The target is the Holliday junction branch migration complex subunit RuvA, from a Candidatus Magasanikbacteria bacterium.

Target sequence: MIAFLEGKIIALTSKNLVLLTPGGIGYEINTPKTQLEHYSINQSVQVFTYLKVSEKSMELFGFATQKQKDFFCLLLSVKSVGPKSAMHILGLGPIEDTRDAIARKDAAHLCAVQGMGKKTAERLVVELHTKIDTISCKEPMSETQESVFYETVDGLVALGYSKQEATTCVKTIFSVEETTATLLKKALQLMQR

Starting minibinder sequence: QSDRELIRMIRYYGYSLRAVRERMRAMREAGLEEKDPEETEFLRRLRRELMARQQEALRRFLQ

Co-folded model of the target and the binder:
């Protein structure tokens, strides 16, 4: 099975890329739209791949991370979800948001927030909520002081503050004994004056 | 757990709002808003719901 490729991008379209490997083989790889937007011709990349073989075709689907590939494969385990549907679902929003909604059985979030078809959202919730724990690639939470600082800044940016404003504020109040929660609350008090 | 989960929700809704705003901007720049009123209304509804959910998570976090 072709599970991983490394090479140089020699062509880009709206739906796929062509990756030239060091061995001189060009692979046409179907790639999520959000990834294609960040790629350039001649860029060297590593791609995690899934090979679909059917009666009349062989198609490669490619992902920037193992986490994306694993979630794609999980979506394929749902009846009536094929590779094209799974690629579309991956493009609707962050994987963690989709995963969390499935775990909560929140089909309304999948429909209203991510724009997923109602029937598809209901199928995903029904078939995947018990399987969602089989995704082994959830990133571990880091508890270092660097992570507390970064998470606080990122939380402020998510609420609409600039990175510069958020960084300046957090630097002023940062203490080694603060948690992300206490630091974020303190920062919000200061910035909302 | 509760604060950690609320912070995660605030961040996720913020990222989702950015994506919706970018999609709405792209439609506006391509002149598609009047040509596809169903998609335009859907995106406006989605933005309203994401904003409401983020604000609710923030309200709970600050309690």
């Amino acid at each position: 099975m072709i599970a991983f490729l490394e090479g140089k991008i020699i062509a880009l379209t709206s739906k796929n890329l062509v990756l030239l490997t060091p061995g001189g083989i060009g692979y046409e790889i179907n790639t999520p739209k959000t990834q294609l937007e960040h790629y350039s011709i001649n860029q060297s990349v590593q791609v995690f791949t899934y090979l679909k073989v059917s009666e009349k075709s062989m198609e490669l689907f490619g992902f920037a991370t193992q986490k994306q590939k694993d979630f794609f494969c999980l979506l394929l385990s749902v009846k009536s979800v094929g590779p094209k549907s799974a690629m579309h679902i991956l493009g609707l929003g962050p994987i963690e948001d989709t995963r969390d909604a499935i775990a909560r059985k929140d089909a309304a979030h999948l429909c209203a927030v991510q724009g997923m078809g109602k029937k598809t959202a209901e199928r995903l919730v029904v078939e995947l909520h018990t399987k969602i724990d089989t995704i082994s690639c959830k990133e571990p939470m880091s508890e270092t002081q660097e992570s507390v600082f970064y998470e606080t800044v990122d939380g402020l940016v998510a609420l609409g503050y600039s990175k510069q404003e958020a960084t300046t504020c957090v630097k002023t109040i940062f203490s080694v004994e603060e948690t992300t929660a206490t630091l974020l609350k303190k920062a919000l008090q200061l910035m909302q004056r | 757990q509760s604060d950690r989960e609320l912070i995660r929700m605030i961040r996720y809704y913020g990222y989702s709002l950015r994506a919706v705003r970018e999609r709405m901007r792209a439609m506006r720049e391509a002149g598609l808003e009047e040509k596809d009123p169903e998609e335009t209304e859907f995106l406006r509804r989605l933005r309203r719901e994401l904003m409401a959910r983020q604000q609710e998570a923030l309200r709970r976090f600050l309690q």

All structures and outcomes here came from computational prediction and assessment of the binding interface, and none was measured.

## Design 1: L62A

The binder bearing L62A was predicted to stick to the target less well than the parent sequence, which at this point was the starting design. Leu62, near the end of the binder's second helix, had only grazed the target's Lys185 and Leu188, and alanine made no lasting contact. The binder shifted, and its Phe61 came to rest against the target's Leu188. Even a lightly engaged leucine may help cover the edge of a hydrophobic patch, which a methyl group is too short to do. Leu62 stayed.

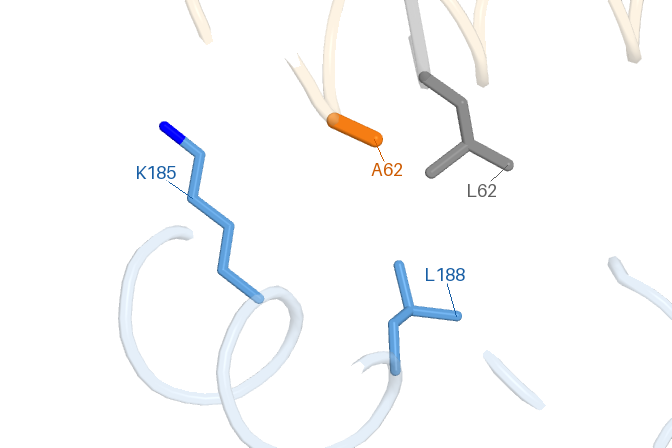
L62A beside the target's Lys185 and Leu188, with the old side chain in gray, the new one in orange and target residues in blue. In every panel, a dashed line is a polar contact in that particular model; some don't hold up in repeat predictions, and the text doesn't count them.

## Design 2: F42W

In the modelling, F42W appeared to be neutral for binding. Phe42, in the second helix, had just brushed the target's Ala112. With the binder slightly repositioned, the larger indole ring lay against the target's Cys111 and Lys118. Tryptophan suits such a spot, since it can cover both a cysteine and the aliphatic stem of a lysine, but the added contact brought no clear gain in this background. The change was not kept.

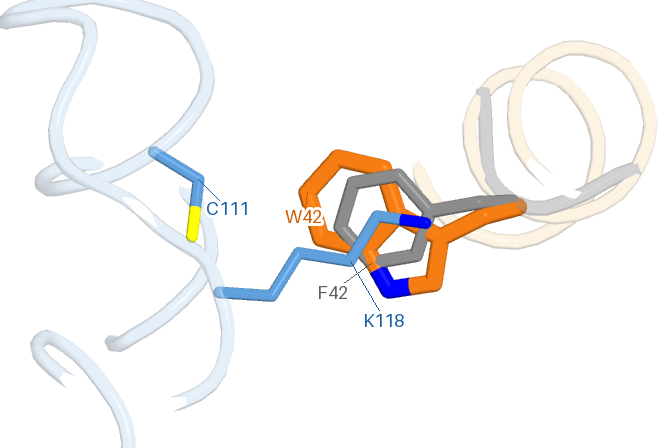
F42W with the target's Cys111 and Lys118, the old binder overlaid on the new pose.

## Design 3: G14S/L50Y/L58N

The sequence containing G14S/L50Y/L58N was predicted to bind the target more loosely. In the first helix, Ser14 hydrogen-bonded to the backbone of the target's Ala158, which glycine had hardly reached. In the second, Tyr50 traded leucine's faint contact with the target's Val113 for hydrogen bonds to Asp106 and the His109 backbone.

On the other side of the ledger, Leu58 had nestled against the target's Leu159, while Asn58 scarcely met it. The binder moved, and its Gln54 stopped resting on Leu159 too. Uncovering that hydrophobic residue may have cost more than the new hydrogen bonds repaid, though the three changes could not be judged separately. None was kept.

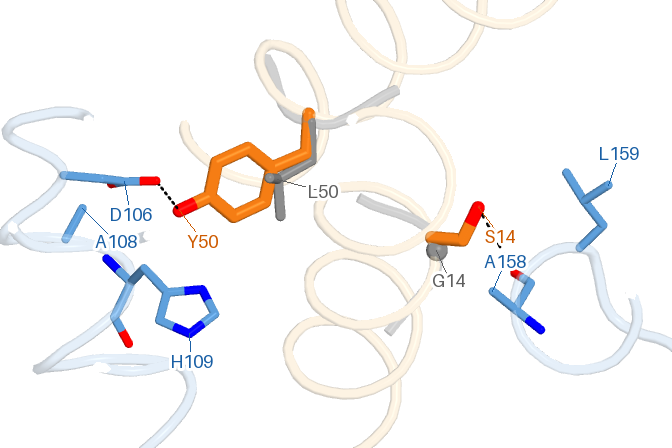
L50Y and G14S with the target's Asp106, Ala108, His109, Ala158 and Leu159, the old binder overlaid on the new pose.

## Design 4: Y12G

The Y12G variant was predicted to engage the target more strongly than the parent sequence did. Tyr12, in the first helix, had leaned on the target's Glu96, whereas glycine only skimmed Asp97 and His109. The more telling differences lay nearby, as the binder settled into a new position. Its Arg8 formed a salt bridge with the target's Asp100, its Met9 met Arg104, and its Arg11 switched partners from Asp154 to Asp97.

The bulky ring had probably kept the helix from a better fit. Glycine normally costs some helix stability, but here the room it made seemed to matter more. This became the parent sequence.

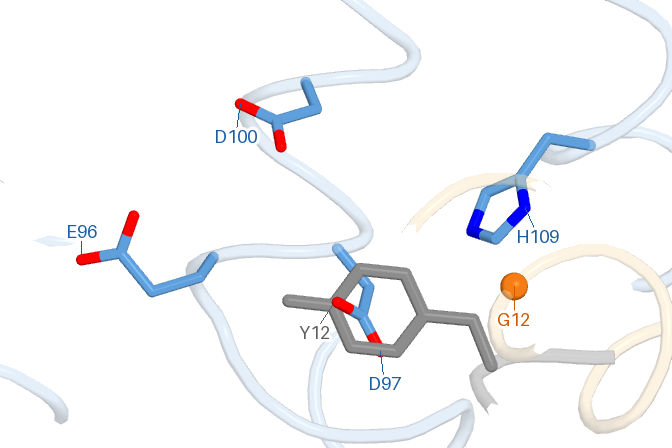
Y12G near the target's Glu96, Asp97, Asp100 and His109.

## Design 5: Y15F/F42W/L50A

With Y15F/F42W/L50A, the binder was expected to stick to the target better than the parent sequence. Tyr15, in the first helix, had lain along the target's Leu92, Gly93 and Pro94, while Phe15 sat against His109 and Val113. Trp42 turned phenylalanine's glancing contact with the target's Cys111 and Met116 into firmer packing against Cys111, Lys118 and Glu122. Ala50 largely gave up leucine's contact with the target's Ala108.

The binder shifted again. Its Arg11 returned to the target's Asp154, its Tyr13 leaned on Arg104, and its Ser16 took over from Tyr13 as hydrogen-bond partner to Asp106. Since F42W alone had been neutral earlier, any benefit from it may have depended on the surrounding changes. All three were carried forward in the new parent sequence.

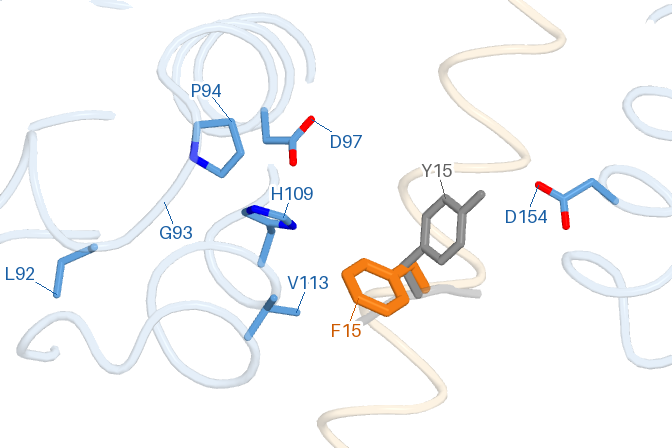
Y15F with the target's Leu92, Gly93, Pro94, His109 and Val113 among the residues drawn.

## Design 6: G12Y/W42F/R53K

Judging by the prediction, G12Y/W42F/R53K compromised binding. The restored Tyr12 made plenty of contact, spreading over the target's Asp100, Ala101, Arg104, Asp106 and His109 and hydrogen-bonding to Asp106. Yet the binder's Tyr13 lost its place against Arg104 and Asp106, and Ser16 lost its bond to Asp106, so the ring seemed to displace its own neighbours.

Phe42 gave up tryptophan's packing and merely brushed the target's Ala112. Lys53, in the second helix, dropped arginine's contact with the target's Lys105, a pairing of like charges. The outcome agreed with the earlier gain from Gly12, but could not be pinned on one change. The parent sequence was retained.

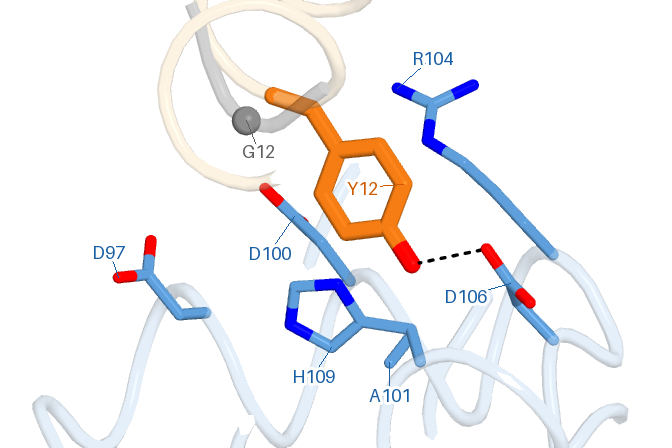
G12Y among the target's Asp97, Asp100, Ala101, Arg104, Asp106 and His109.

## Design 7: R8E/F15L/L58M

The sequence containing R8E/F15L/L58M bound the target with about unchanged tightness in the model. Arg8, which in this parent paired with the target's Glu139, became a glutamate that only grazed Ile135. Leu15 kept just a trace of phenylalanine's contact with the target's Val113, and the binder's Arg11 lost its salt bridge to Asp154.

Meanwhile, Met58 stayed against the target's Leu159 and also reached Leu188, as a long, flexible hydrophobic side chain can. Gains and losses may have cancelled, so none of these changes was shown to be harmless alone. They were not carried forward.

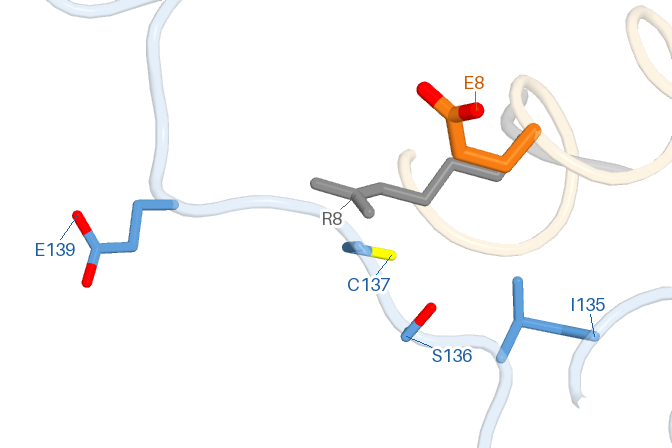
R8E near the target's Ile135, Ser136, Cys137 and Glu139.

## Design 8: E5P

The E5P variant engaged the target less strongly than the parent sequence did, according to the prediction. Glu5, early in the first helix, had made only fleeting contact with the target's Thr134, and proline made none that persisted. Further along, the binder's Ser16 lost its hydrogen bond to the target's His109 backbone. Proline has no amide hydrogen to donate and may have disturbed the start of the helix, a likelier cause than the small contact lost. Glu5 stayed.

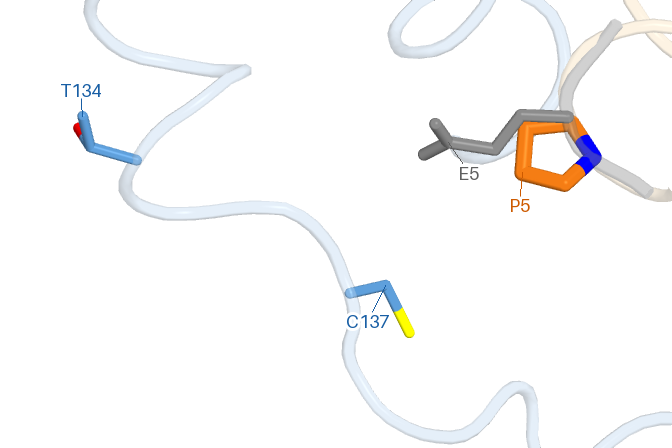
E5P near the target's Thr134 and Cys137.

## Design 9: W42R

The binder bearing W42R was computed to hold the target less well than the parent sequence. Trp42 had covered the target's Cys111, Lys118 and Glu122, but arginine found no stable partner, despite the nearby glutamate. It lacks the broad nonpolar face of an indole, and Lys118 may have repelled it. The first helix slid as well, with Tyr13 leaving the target's Arg104 and Asp106, and Phe15 moving from His109 to Pro94. This suggested that the aromatic ring helped position the whole binder. Trp42 was retained.

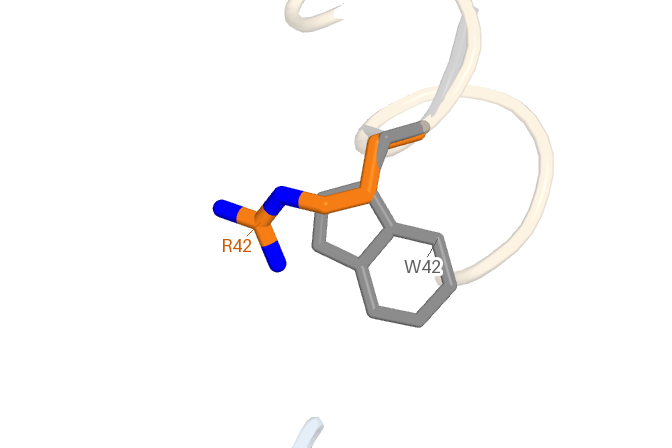
W42R, with the old binder overlaid on the new pose and no target residue near enough to draw.

## Design 10: F61G

In the calculations, F61G appeared to compromise binding severely. Phe61, near the end of the second helix, had been seated against the target's Ala181, Leu184 and Lys185. With glycine, the binder could not be placed on the target reliably, so there were no new contacts to interpret. Removing the ring would leave that largely nonpolar surface bare, and glycine could also fray the helix end. Phe61 was kept, and looked like a principal anchor.

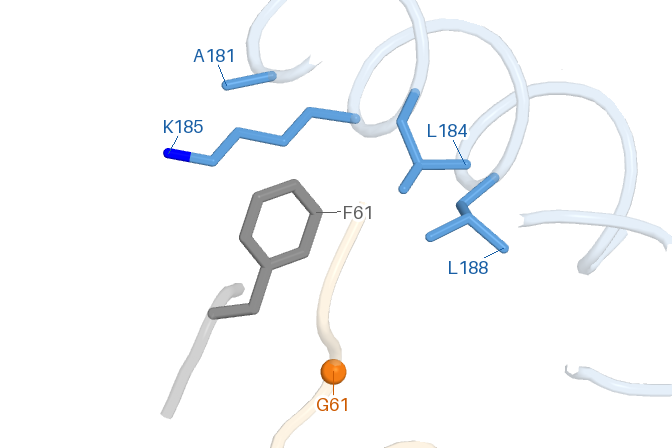
F61G with the target's Ala181, Leu184, Lys185 and Leu188, the variant overlaid on the earlier design's pose.

## Design 11: S16N

The sequence containing S16N was predicted to bind far more loosely. Ser16, midway along the first helix, had fitted against the target's Ala108 and His109 while hydrogen-bonding to Asp106 and the His109 backbone. The variant docked in a different way altogether, with Asn16 bonding to the backbone of the target's Ala3 and Phe4. Asparagine is polar too, but it was probably too large, or the wrong shape, for serine's niche. The change was discarded.

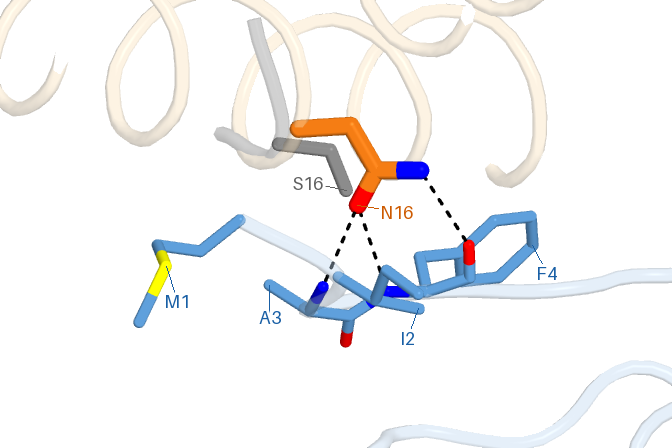
S16N with the target's Met1, Ile2, Ala3 and Phe4, the old binder overlaid on the new pose.

## Design 12: S16L

The S16L variant was modelled as engaging the target much less strongly than the parent sequence did. Leucine still touched the target's His109, but its side chain could not make serine's hydrogen bonds. The binder shifted, pulling its Tyr13 off the target's Arg104 and Asp106 and its Leu46 off Ala107. Both a polar and a nonpolar larger residue had now fared badly here, which pointed to a need for small size, probably together with the hydroxyl. Ser16 stayed.

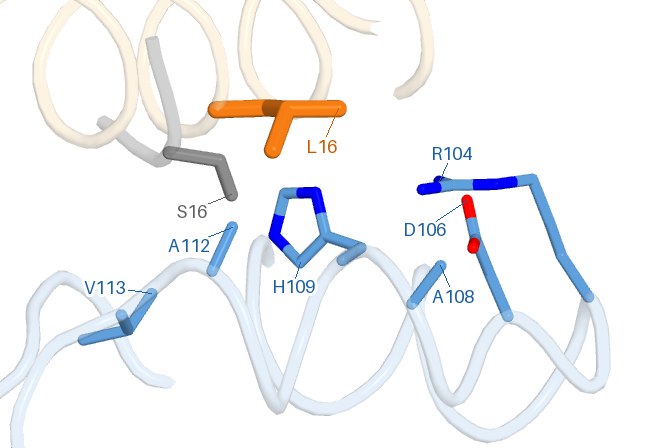
S16L among the target's Arg104, Asp106, Ala108, His109, Ala112 and Val113.

## Design 13: R23Y

The binder bearing R23Y was predicted to stick far worse than the parent sequence. Arg23, late in the first helix, had only lightly touched the target's Cys111 and Ala112, yet with tyrosine no trustworthy complex emerged. Such faint contacts did not explain so large a drop. A rigid ring may not have fitted where a flexible arginine could bend away, or the binder may have relied on the charge. Arg23 was retained.

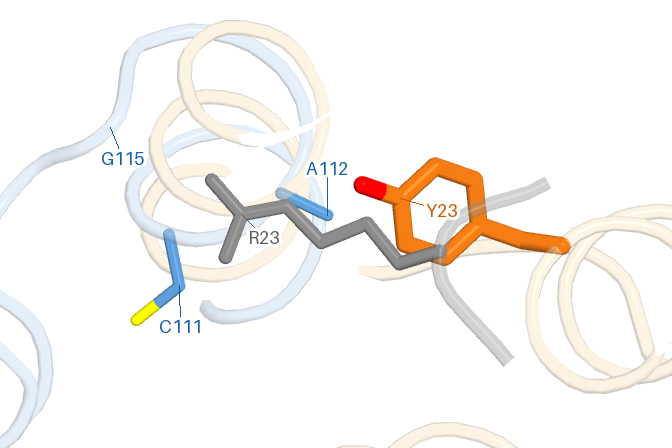
R23Y near the target's Cys111, Ala112 and Gly115, the variant overlaid on the earlier design's pose.

## Design 14: R47E

By the model's estimate, R47E appeared to boost binding. Neither arginine nor glutamate at this position in the second helix kept up any contact with the target, so direct interactions did not account for the result. Reversing the charge might have eased repulsion within the arginine-rich binder, or between it and the target's basic residues, but that remained a guess. This became the parent sequence.

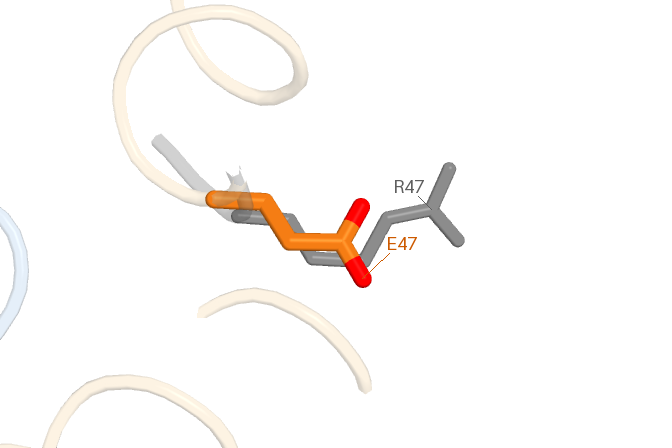
R47E, with no target residue near enough to draw.

## Design 15: F15Y

The sequence containing F15Y was expected to bind the target more loosely. In this parent, Phe15 rested against the target's His109 and Ala112, whereas tyrosine sat against His109 and Val113. The binder's Ser16 lost its bond to the His109 backbone, its Ala19 left Cys111, and its Arg11 left Glu151. A few contacts formed elsewhere, but the extra hydroxyl apparently nudged the helix without finding a hydrogen-bond partner of its own. This single reversal suggested that Y15F had contributed to the earlier gain, and Phe15 stayed.

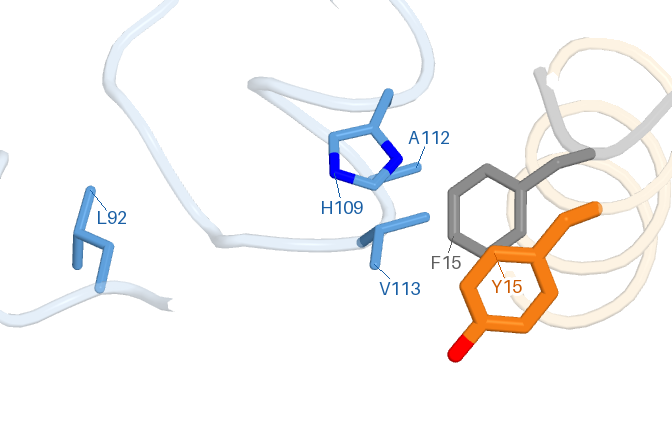
F15Y beside the target's Leu92, His109, Ala112 and Val113.

## Design 16: R11M

The R11M variant was predicted to engage the target less strongly than the parent sequence did. Arg11, in the first helix, had stretched along the target's Glu151, Asp154 and Gly155, forming a salt bridge with Asp154. Methionine only skimmed those residues and Ala158, and the binder's Ala19 and Val20 also came away from the target's Cys111. A long side chain was apparently not enough for this acidic patch without a positive charge at its tip. Arg11 was kept.

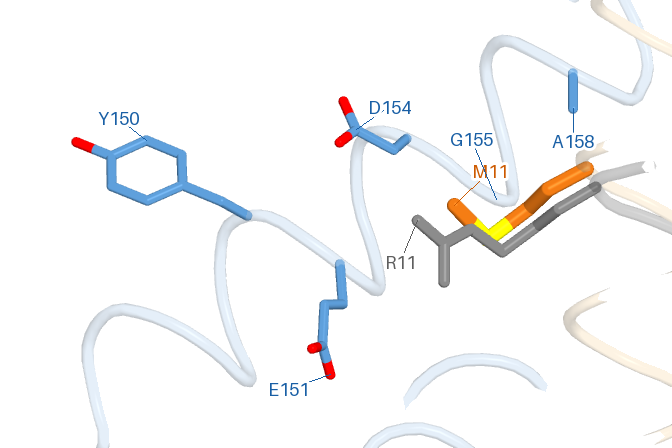
R11M near the target's Tyr150, Glu151, Asp154, Gly155 and Ala158.

## Design 17: F15R/R53K/F61L

The binder bearing F15R/R53K/F61L stuck to the target less well than the parent sequence in the prediction. Arg15 abandoned phenylalanine's seat on the target's His109 and Ala112 and ended up near the similarly charged Arg104. Lys53 gained a hydrogen bond to the backbone of the target's Lys105, which arginine had only brushed. Leu61 still met the target's Lys185, but no longer covered Ala181 and Leu184. Losing either aromatic ring could have been responsible, and the combination could not distinguish them. None of the changes was kept.

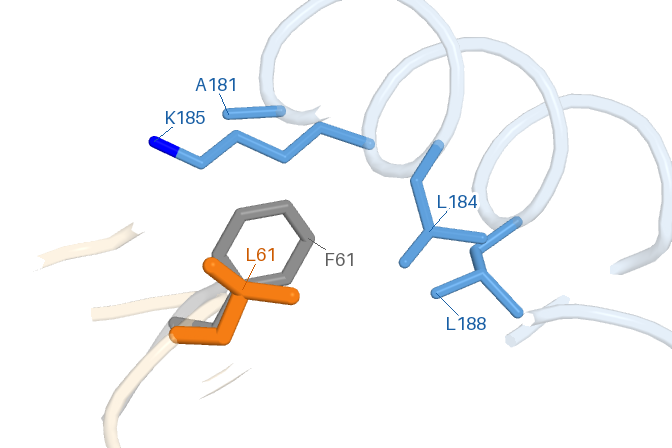
F61L with the target's Ala181, Leu184, Lys185 and Leu188.

## Design 18: F15D

In the modelling, F15D appeared to weaken binding greatly. Aspartate lost the ring's packing against the target's His109 and Ala112 and scarcely reached Val113. The binder's Arg11 also stopped lying along the target's Glu151 and Asp154, and its Ala19 left Cys111. A short, charged side chain cannot cover this mostly nonpolar surface and is costly to shield from water, which may explain why it fared worse than tyrosine. Phe15 was retained.

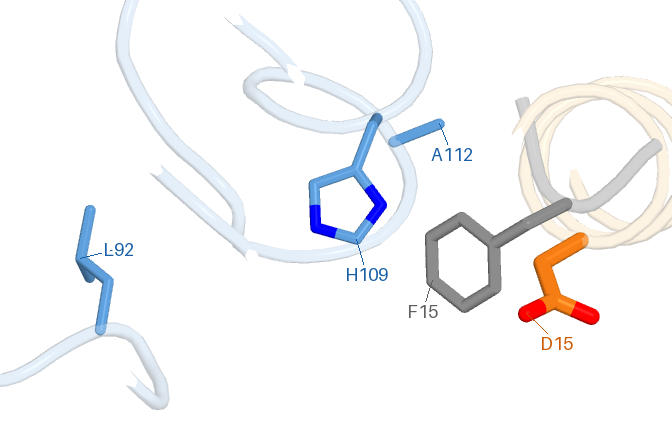
F15D beside the target's Leu92, His109 and Ala112.

## The final design and what the target favors

The best design overall was design 14, which carried Y12G/Y15F/F42W/R47E/L50A. It was predicted to bind far better than the starting design, with a confidently modelled interface.

Final sequence: QSDRELIRMIRGYGFSLRAVRERMRAMREAGLEEKDPEETEWLRRLEREAMARQQEALRRFLQ

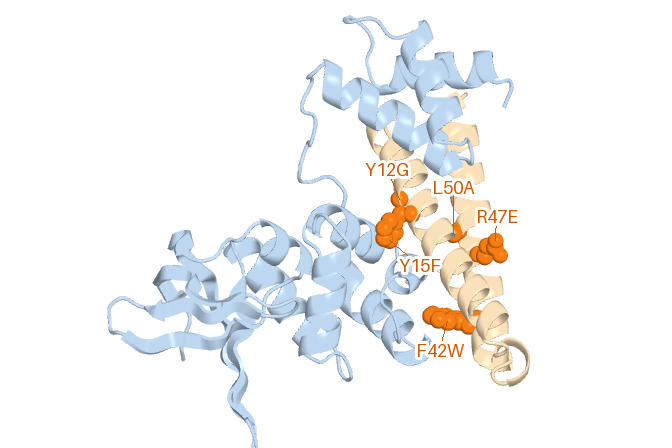
The final complex, with the target in pale blue, the binder in pale orange and side chains that differ from the start as orange spheres.

The predictions favored a binder that gripped two regions of RuvA. Around the target's Asp106 to Glu122, they preferred a nonpolar aromatic ring at binder position 15, with phenylalanine lying on His109 and Ala112, and a small serine at 16, bonding to Asp106 and the His109 backbone. Tryptophan at 42 covered Cys111 and Lys118 and hydrogen-bonded to Glu122. Glycine at 12 seemed to leave room for the first helix to settle, and arginine was preferred to tyrosine at 23, where it finally bonded to the target's Met116 backbone.

In the other region, the predictions favored a positive side chain at binder position 11 for the target's Asp154, and phenylalanine at 61 against Ala181, Leu184 and Lys185, with leucine beside it at 62. A hydrophobic residue at 58 for the target's Leu159 also looked useful, though that position was only changed in combination. Away from the interface, glutamate was preferred at 47 for reasons the contacts did not reveal.

The predictions argued against bulk at binder positions 12 and 16, a hydroxyl or charge at 15, arginine at 42, loss of the charge at 11, proline at 5 and removal of the ring at 61. Extra contacts at one position did not guarantee a gain, and the favored side chains tended to be those that let the rest of the binder sit well too.